# Interface swaps in a minibinder against 4a-hydroxytetrahydrobiopterin dehydratase

The starting design was a helical minibinder of 94 residues, directed at an alphaproteobacterial 4a-hydroxytetrahydrobiopterin dehydratase. All structures and binding outcomes here were computed predictions, not laboratory measurements.

Target sequence: MLQQLAGWSFVEGEKIIERRYRFPDFAAALAFVNQVGALAESEGHHPDFSFGWGYVTLSLHTHSIGGLHENDFILAARIDALNASR

Starting binder: ESAFEIIAEEAEVAEKALVEALEKAKKGSISKEEFMDIFENEDSIATLLFYAFKRMKNRKKDKKEFEEAEKKIKALQKAFKDFVEALEEFLKNQ

Modelled complex:
Amino acid sequence: MLQQLAGWSFVEGEKIIERRYRFPDFAAALAFVNQVGALAESEGHHPDFSFGWGYVTLSLHTHSIGGLHENDFILAARIDALNASR
Amino acid sequence: ESAFEIIAEEAEVAEKALVEALEKAKKGSISKEEFMDIFENEDSIATLLFYAFKRMKNRKKDKKEFEEAEKKIKALQKAFKDFVEALEEFLKNQ
Repeated sequence: MLQQLAGWSFVEGEKIIERRYRFPDFAAALAFVNQVGALAESEGHHPDFSFGWGYVTLSLHTHSIGGLHENDFILAARIDALNASR
Repeated sequence: ESAFEIIAEEAEVAEKALVEALEKAKKGSISKEEFMDIFENEDSIATLLFYAFKRMKNRKKDKKEFEEAEKKIKALQKAFKDFVEALEEFLKNQ
């Protein structure tokens, strides 16, 4: 099902979903990290971040169950809504 | 705010974006590039929401919240199918 989803991929034996976002520079990447961070705090659910010049990689799973929970998909959708520039 | 409430809210926003793009397409007031950009943005969001809802529907839940989320998910599914049909029309005419 998620193999048809643009952007996000299953990794670690389908225990994690992950997406890499691209940006023109470091300032844009950092701004996105801060937006996602604020959203994550409001939801009480947090991705792992890796970012640098021109990119942000987000990884989501639910640690207490060692895999994916519906809250991982919900947060991923809300993160993509931030990136959609609506 | 419960997970069903969030799914319903996000599904409604995505559905409205798709419907708006479809209306512009009918009027000829949207470029192929803009139409494709909207599709790419909303495809990811919609699919993630479908996965979240599917995982939750067999759980013990508030009936009102479930029914509202189901209504919004179904509306999003319809808008998405309509969008794909409109996209196919664009490709045939190019």

The binder's second helix lay along the target helix spanning E70 to N83. Binder I45, L48, L49, Y51 and A52 formed a largely nonpolar center against target L2, L5, W8, F73, I74, A76, A77 and A81, with I6 and I7 joining from the first helix. Around it, binder E10, E42 and R59 formed salt bridges with target R78, R86 and E70, respectively.

Each variant was built from, and compared with, the best design so far, called the reference.

## 1. D43G, T47N and R59K

This variant ranked higher than the starting design and became the reference. Binder G43 lost the aspartate's faint contact with target L5 and A6, N47 still rested against L5, and K59 kept the salt bridge to E70. Binder E10 traded packing against target R78 for an added salt bridge to R86. No single swap could be credited.

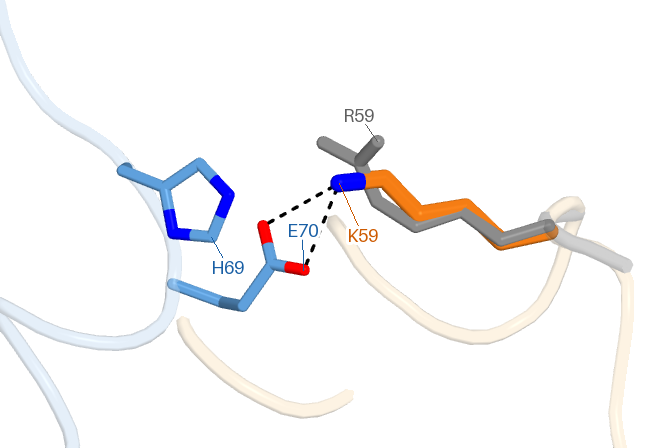
R59K beside target H69 and E70, with the old side chain gray, the new one orange and target residues blue. Dashes in these pictures mark polar contacts in a single prediction; a bond that most other predictions lack is treated as absent in the text.

## 2. E10Y and M56W

The pair was predicted to be strongly deleterious. Binder Y10 hydrogen-bonded and packed with target R78, but a neutral ring could not replace the glutamate's salt bridges to R78 and R86. W56 lay against target E70, as methionine had. Binder E42 also lost its bridge to R86, so weaker charge pairing was a plausible cause.

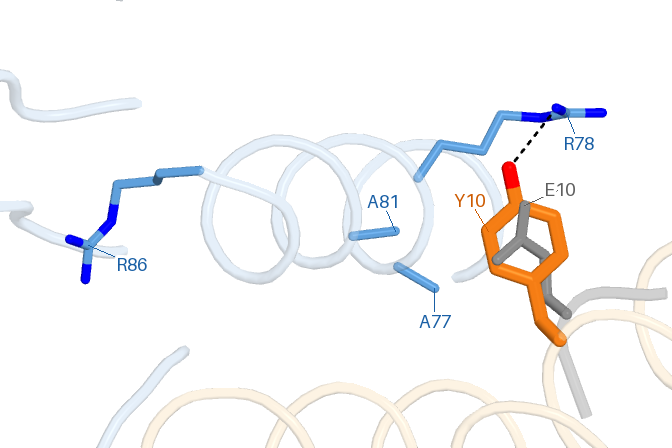
E10Y with target A77, R78, A81 and R86.

## 3. A3G and L48Y

These swaps ranked far lower, and the complex could not be placed reliably. Binder A3 had only grazed target I74, whereas L48 had nestled among W8, A76 and A77. Tyrosine may have been too large there, though glycine could also have loosened the first helix.

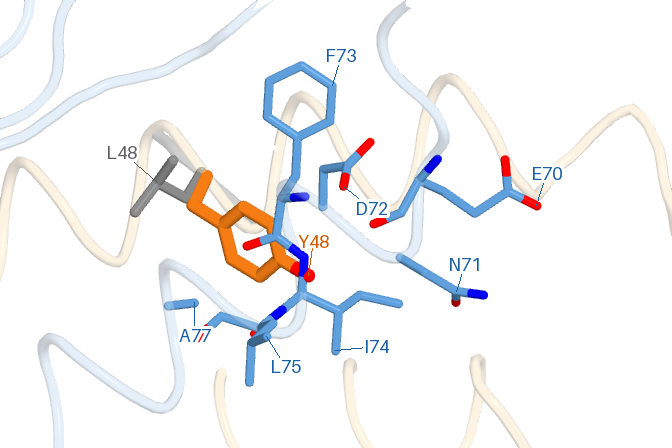
L48Y laid onto the earlier pose, near target F73, I74 and A77.

## 4. E42L and L49D

The variant came out far behind in the prediction, with no dependable binding geometry. Binder E42 had paired with target R86, and L49 had covered A77. The swaps removed a charge from a polar site and put one at a nonpolar site, and either could have been costly.

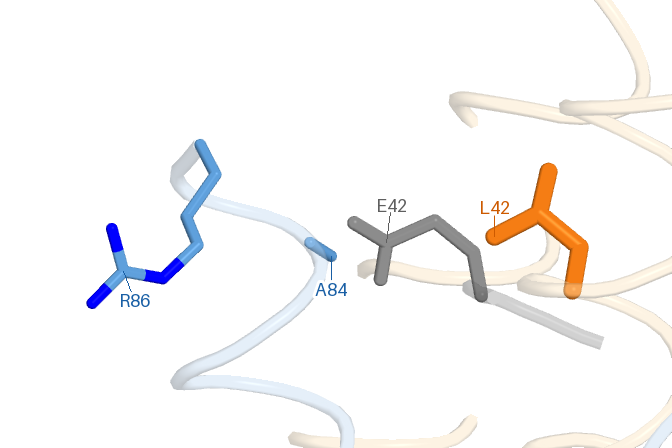
E42L with target A84 and R86.

## 5. E40F and I45M

This combination underperformed severely in silico and left the pose uncertain. Binder E40 had hydrogen-bonded to target R19 through its backbone, which phenylalanine could in principle also do. I45 had sat against target D80 and A81, where flexible methionine may have fitted less well.

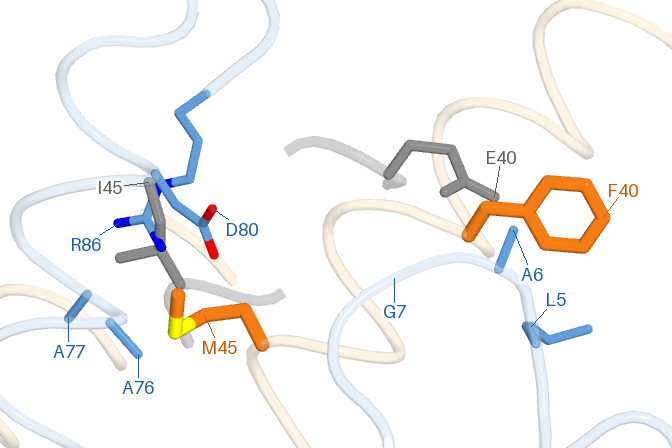
I45M and E40F with target residues including A6, A77 and D80.

## 6. M56R and A79V

These swaps were predicted to be beneficial and were carried forward in a new reference. Binder R56 preserved methionine's packing against target E70 and added a salt bridge, joining K59 at that carboxylate. Binder position 79 had no lasting target contact before or after. The new charge pair was the likelier explanation, although it was not tested alone.

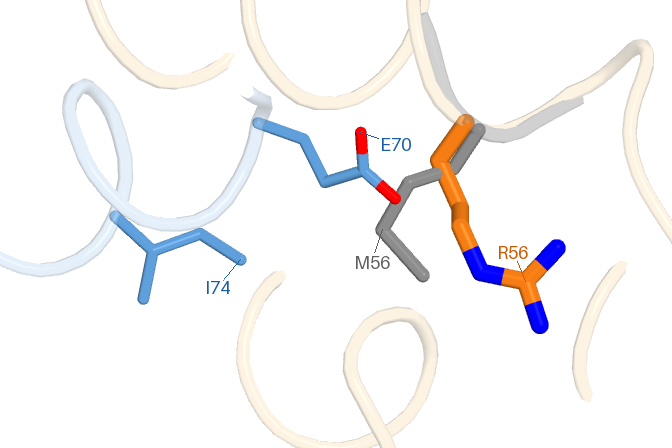
M56R with target E70 and I74.

## 7. G43S, Y51F and R55S

The variant ranked far lower, without a trustworthy pose. Binder G43 had only brushed target A6, while Y51 had contacted L5, F10 and F73. R55 had reached across target E70 and F73 to hydrogen-bond with the L68 backbone. Serine was probably too short for that role, but Y51's lost hydroxyl could also have mattered.

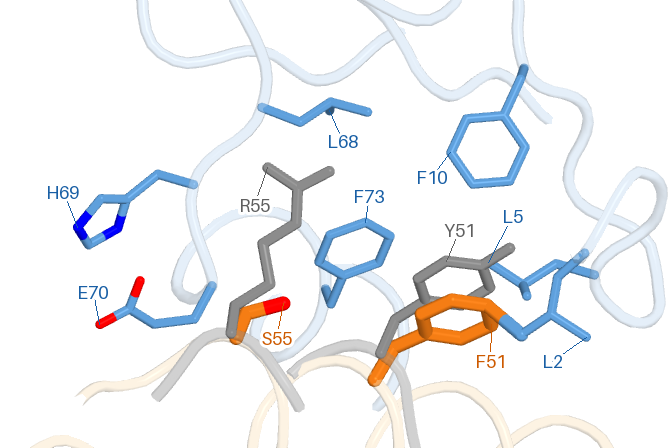
Y51F and R55S with target L5, F10, L68, E70 and F73.

## 8. E10D and N41D

This pair came out behind in the prediction. Binder D10, one carbon shorter than glutamate, kept the salt bridge to target R78 but no longer reached R86. D41 stayed against target A84 but lost asparagine's hydrogen bond to N83. Reach and hydrogen bonding may both have contributed.

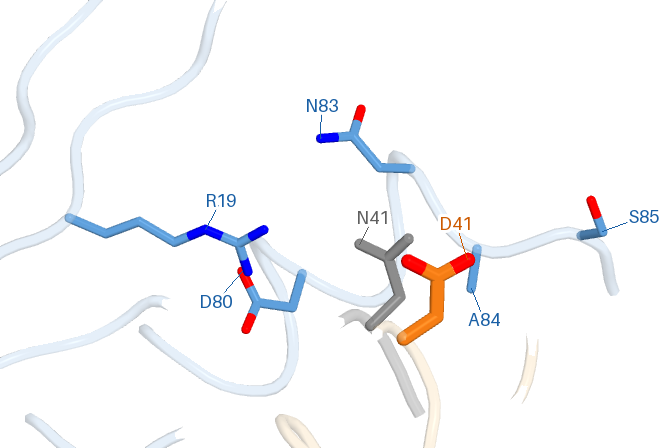
N41D with target R19, D80, N83 and A84.

## 9. E42Q and R56G

The variant underperformed in silico. Neutral Q42 on the binder lost the salt bridge to target R86 and only skimmed A84, while G56 gave up the bridge and nearly all contact with E70. Binder E10 and V13 also disengaged from R86. The result was consistent with charge pairing mattering at the ends of the site.

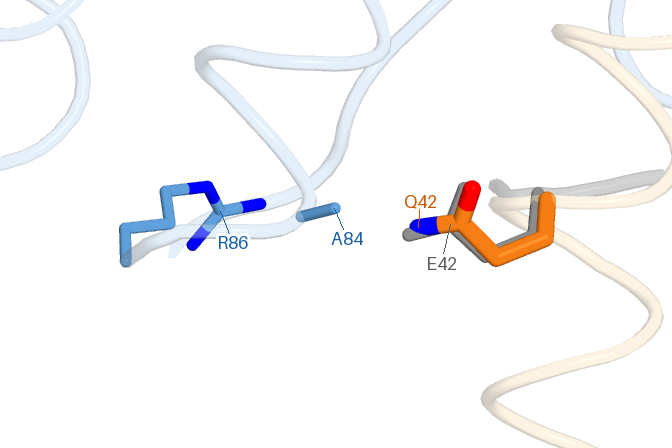
E42Q with target A84 and R86.

## 10. I45W and K59Y

These swaps were predicted to be highly deleterious, and no reliable arrangement emerged. Binder I45 had fitted against target A77, D80 and A81, where tryptophan may have lacked room. Tyrosine also removed the charge with which binder K59 had paired with target E70.

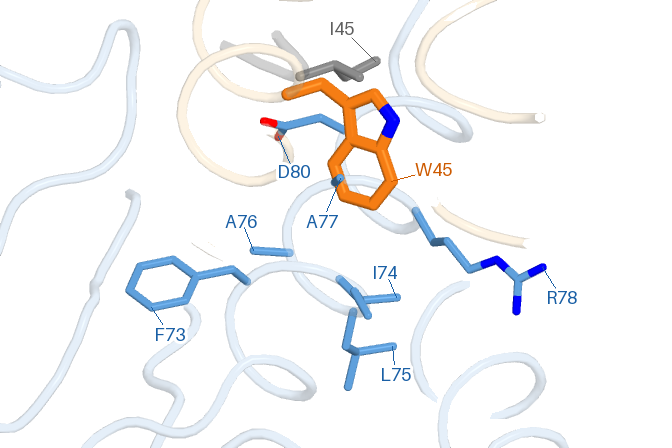
I45W laid onto the earlier pose, near target A76, A77 and D80.

## 11. M36E, R55M and F80L

The variant ranked far lower. Binder M55 lay against target H69, E70 and F73, but could not donate arginine's hydrogen bond to the L68 backbone. Binder E10 and V13 lost their contacts with target R86. Binder positions 36 and 80 had no stable target contact, so any effect of theirs was presumably indirect.

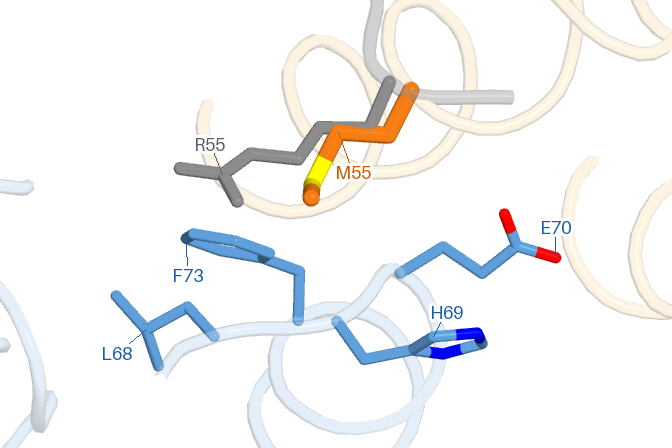
R55M with target L68, H69, E70 and F73.

## 12. A3M and N41D

The pair came out behind in the prediction. Binder M3 extended alanine's slight contact into packing with target E70 and I74. D41 kept the N83 hydrogen bond this time and gained a salt bridge to target R19, but sat near the like-charged D80. That repulsion, or binder N47 and Y51 losing contact with target L5, may have outweighed the gains.

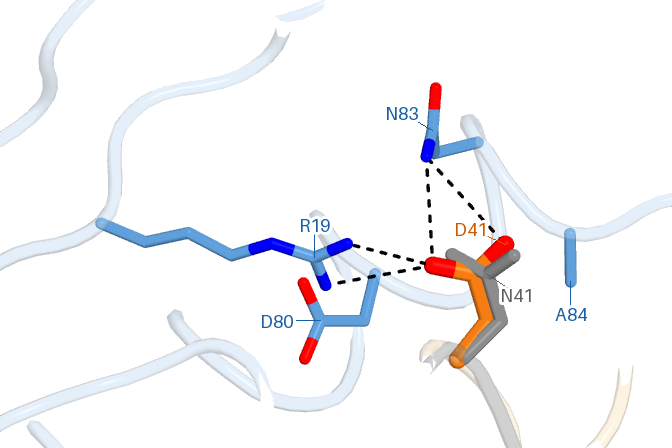
N41D with target R19, D80, N83 and A84.

## 13. R55M and F80L

This variant underperformed by a wide margin in silico, showing that the drop in variant 11 did not require M36E. Binder M55 again contacted target H69, E70 and F73 without bonding to L68, and binder E10 lost its bridge to target R86. F80L, away from the interface, might also have disturbed the binder's own packing.

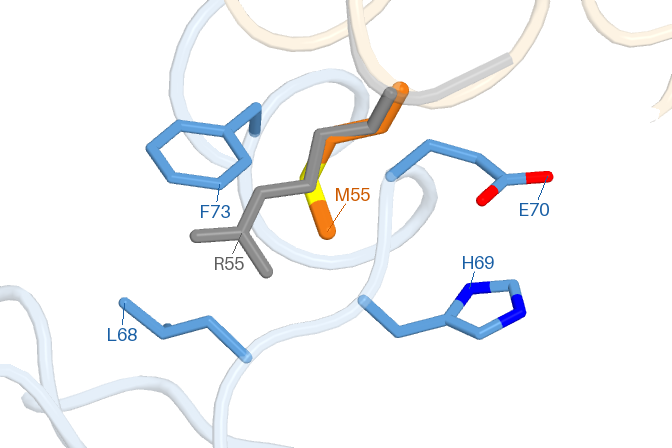
R55M beside target L68, H69, E70 and F73.

## 14. I7R and A14D

The swaps ranked far lower, leaving no credible pose. Binder I7 had covered target I74, a nonpolar partner likely ill suited to arginine. Binder A14 had only marginal contact with target R86, and any attraction from the new aspartate did not compensate.

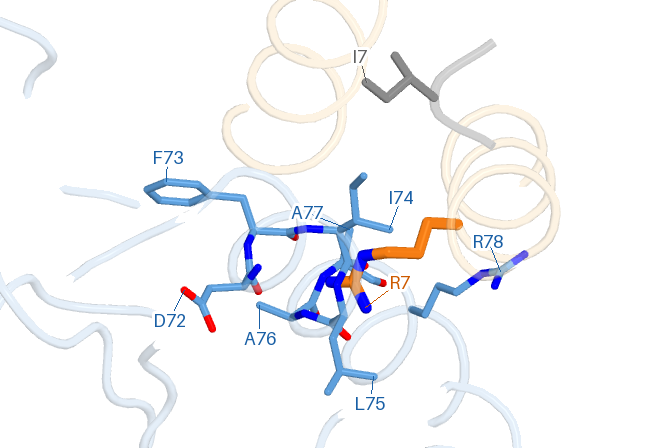
I7R laid onto the earlier pose, near target F73, I74 and R78.

## 15. L48V and F80L

This pair was predicted to be strongly deleterious. The shorter V48 on the binder retained target W8, F73, A76 and A77 but lost L5, as did binder N47. Valine may have underfilled the site, and it also suits helices less well. L80 again stayed clear of the target, but its contribution could not be separated.

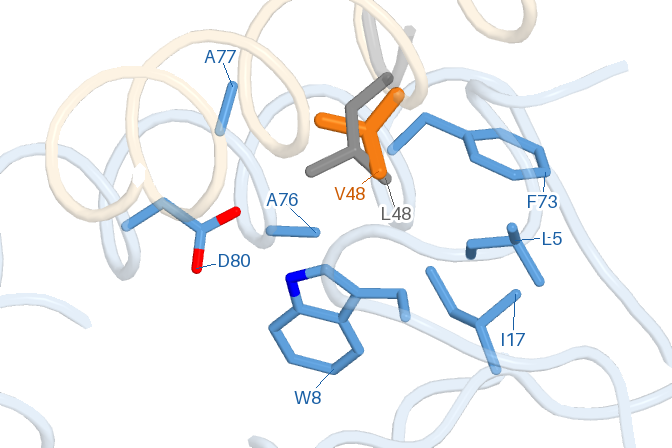
L48V with target L5, W8, F73, A76 and A77.

## 16. N41F and I45Y

The variant came out far behind in the prediction and adopted a different pose. Binder F41 left target N83 and A84 for L2, W8, V36, L58 and L60. Y45 left target A77, D80 and A81 for Y21, F23 and the R22 backbone. The original site may have accommodated these rings poorly.

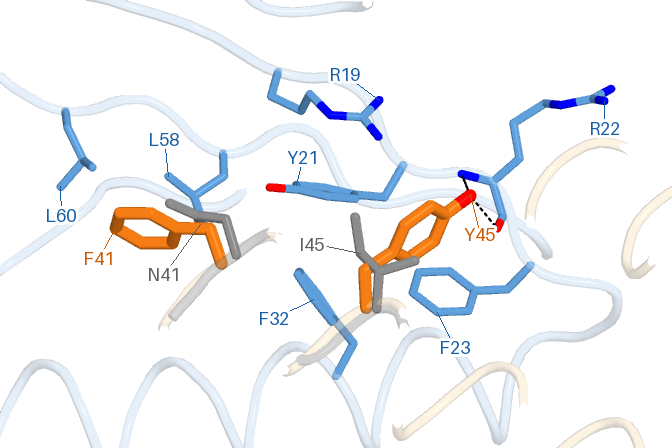
N41F and I45Y, with the old binder laid onto the new pose, near target Y21, R22, F23, L58 and L60.

## 17. E10L and R55A

These swaps ranked far lower. Binder L10 forfeited both arginine salt bridges and only grazed target A77 and R78. A55 still touched target E70 but lost F73 and the L68 hydrogen bond. Binder E42 also let go of target R86, suggesting that both ends of the interface had loosened.

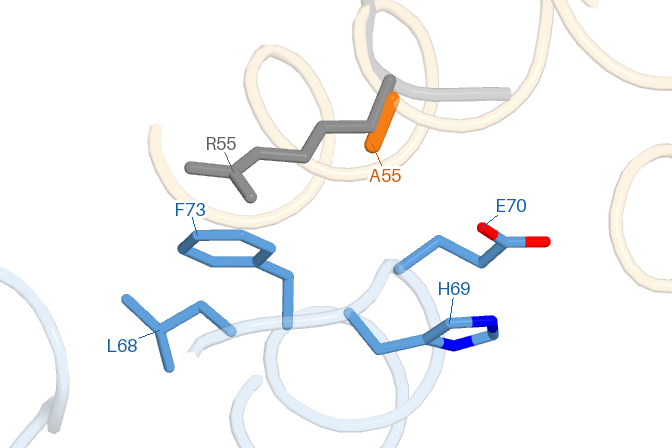
R55A with target L68, H69, E70 and F73.

## 18. F39I, R55M and F80L

The variant underperformed in silico. Binder I39 kept little of phenylalanine's contact with target A6, M55 again lacked the L68 hydrogen bond, and L80 remained off the interface. The drop was smaller than with R55M and F80L alone, which the contacts did not explain.

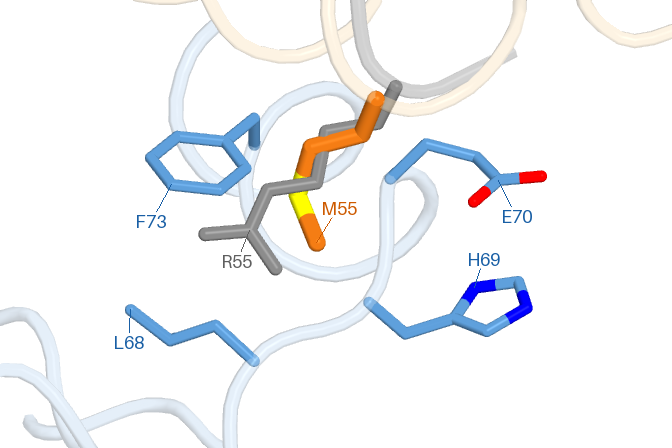
R55M among target L68, H69, E70 and F73.

## The final design

Variant 6 was the best overall, carrying D43G, T47N, M56R, R59K and A79V. It ranked far higher than the starting design, with a confidently predicted interface.

Final binder: ESAFEIIAEEAEVAEKALVEALEKAKKGSISKEEFMDIFENEGSIANLLFYAFKRRKNKKKDKKEFEEAEKKIKALQKVFKDFVEALEEFLKNQ

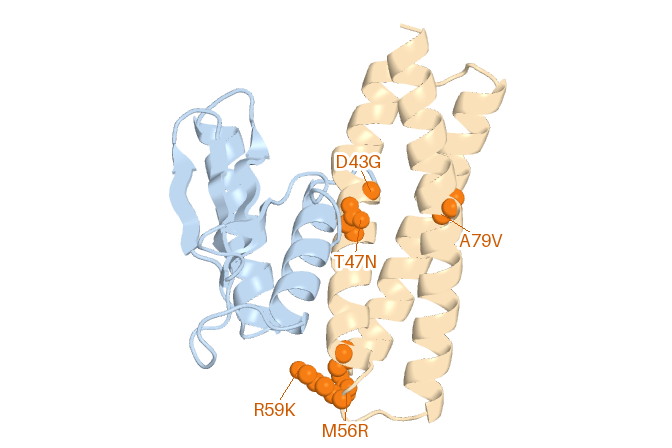
The final complex, with the target pale blue, the binder pale orange and side chains that differ from the start as orange spheres.

## What the target favored

Because swaps always came in groups, preferences at single positions remained inferences. At the center, the predictions favored medium-sized aliphatic side chains on the binder: I7 against target I74, I45 and L49 over A77, and L48 among L5, W8, F73 and A76. Binder Y51 added aromatic contact with target F10 and F73.

At the edges, they favored complementary charges with enough reach: binder E10 and E42 for target R78 and R86, and R56 and K59 for target E70. They also favored binder R55, which hydrogen-bonded to the target L68 backbone, and neutral N41 beside target N83 and D80.

The changes to avoid, by these predictions, were aromatic rings at binder positions 41, 45 and 48, methionine at 45, valine at 48, charges at 7 or 49, and aspartate at 41. Neutralizing E10 or E42, shortening E10 and replacing R55 were also disfavored, and F80L appeared only in lower-ranked variants.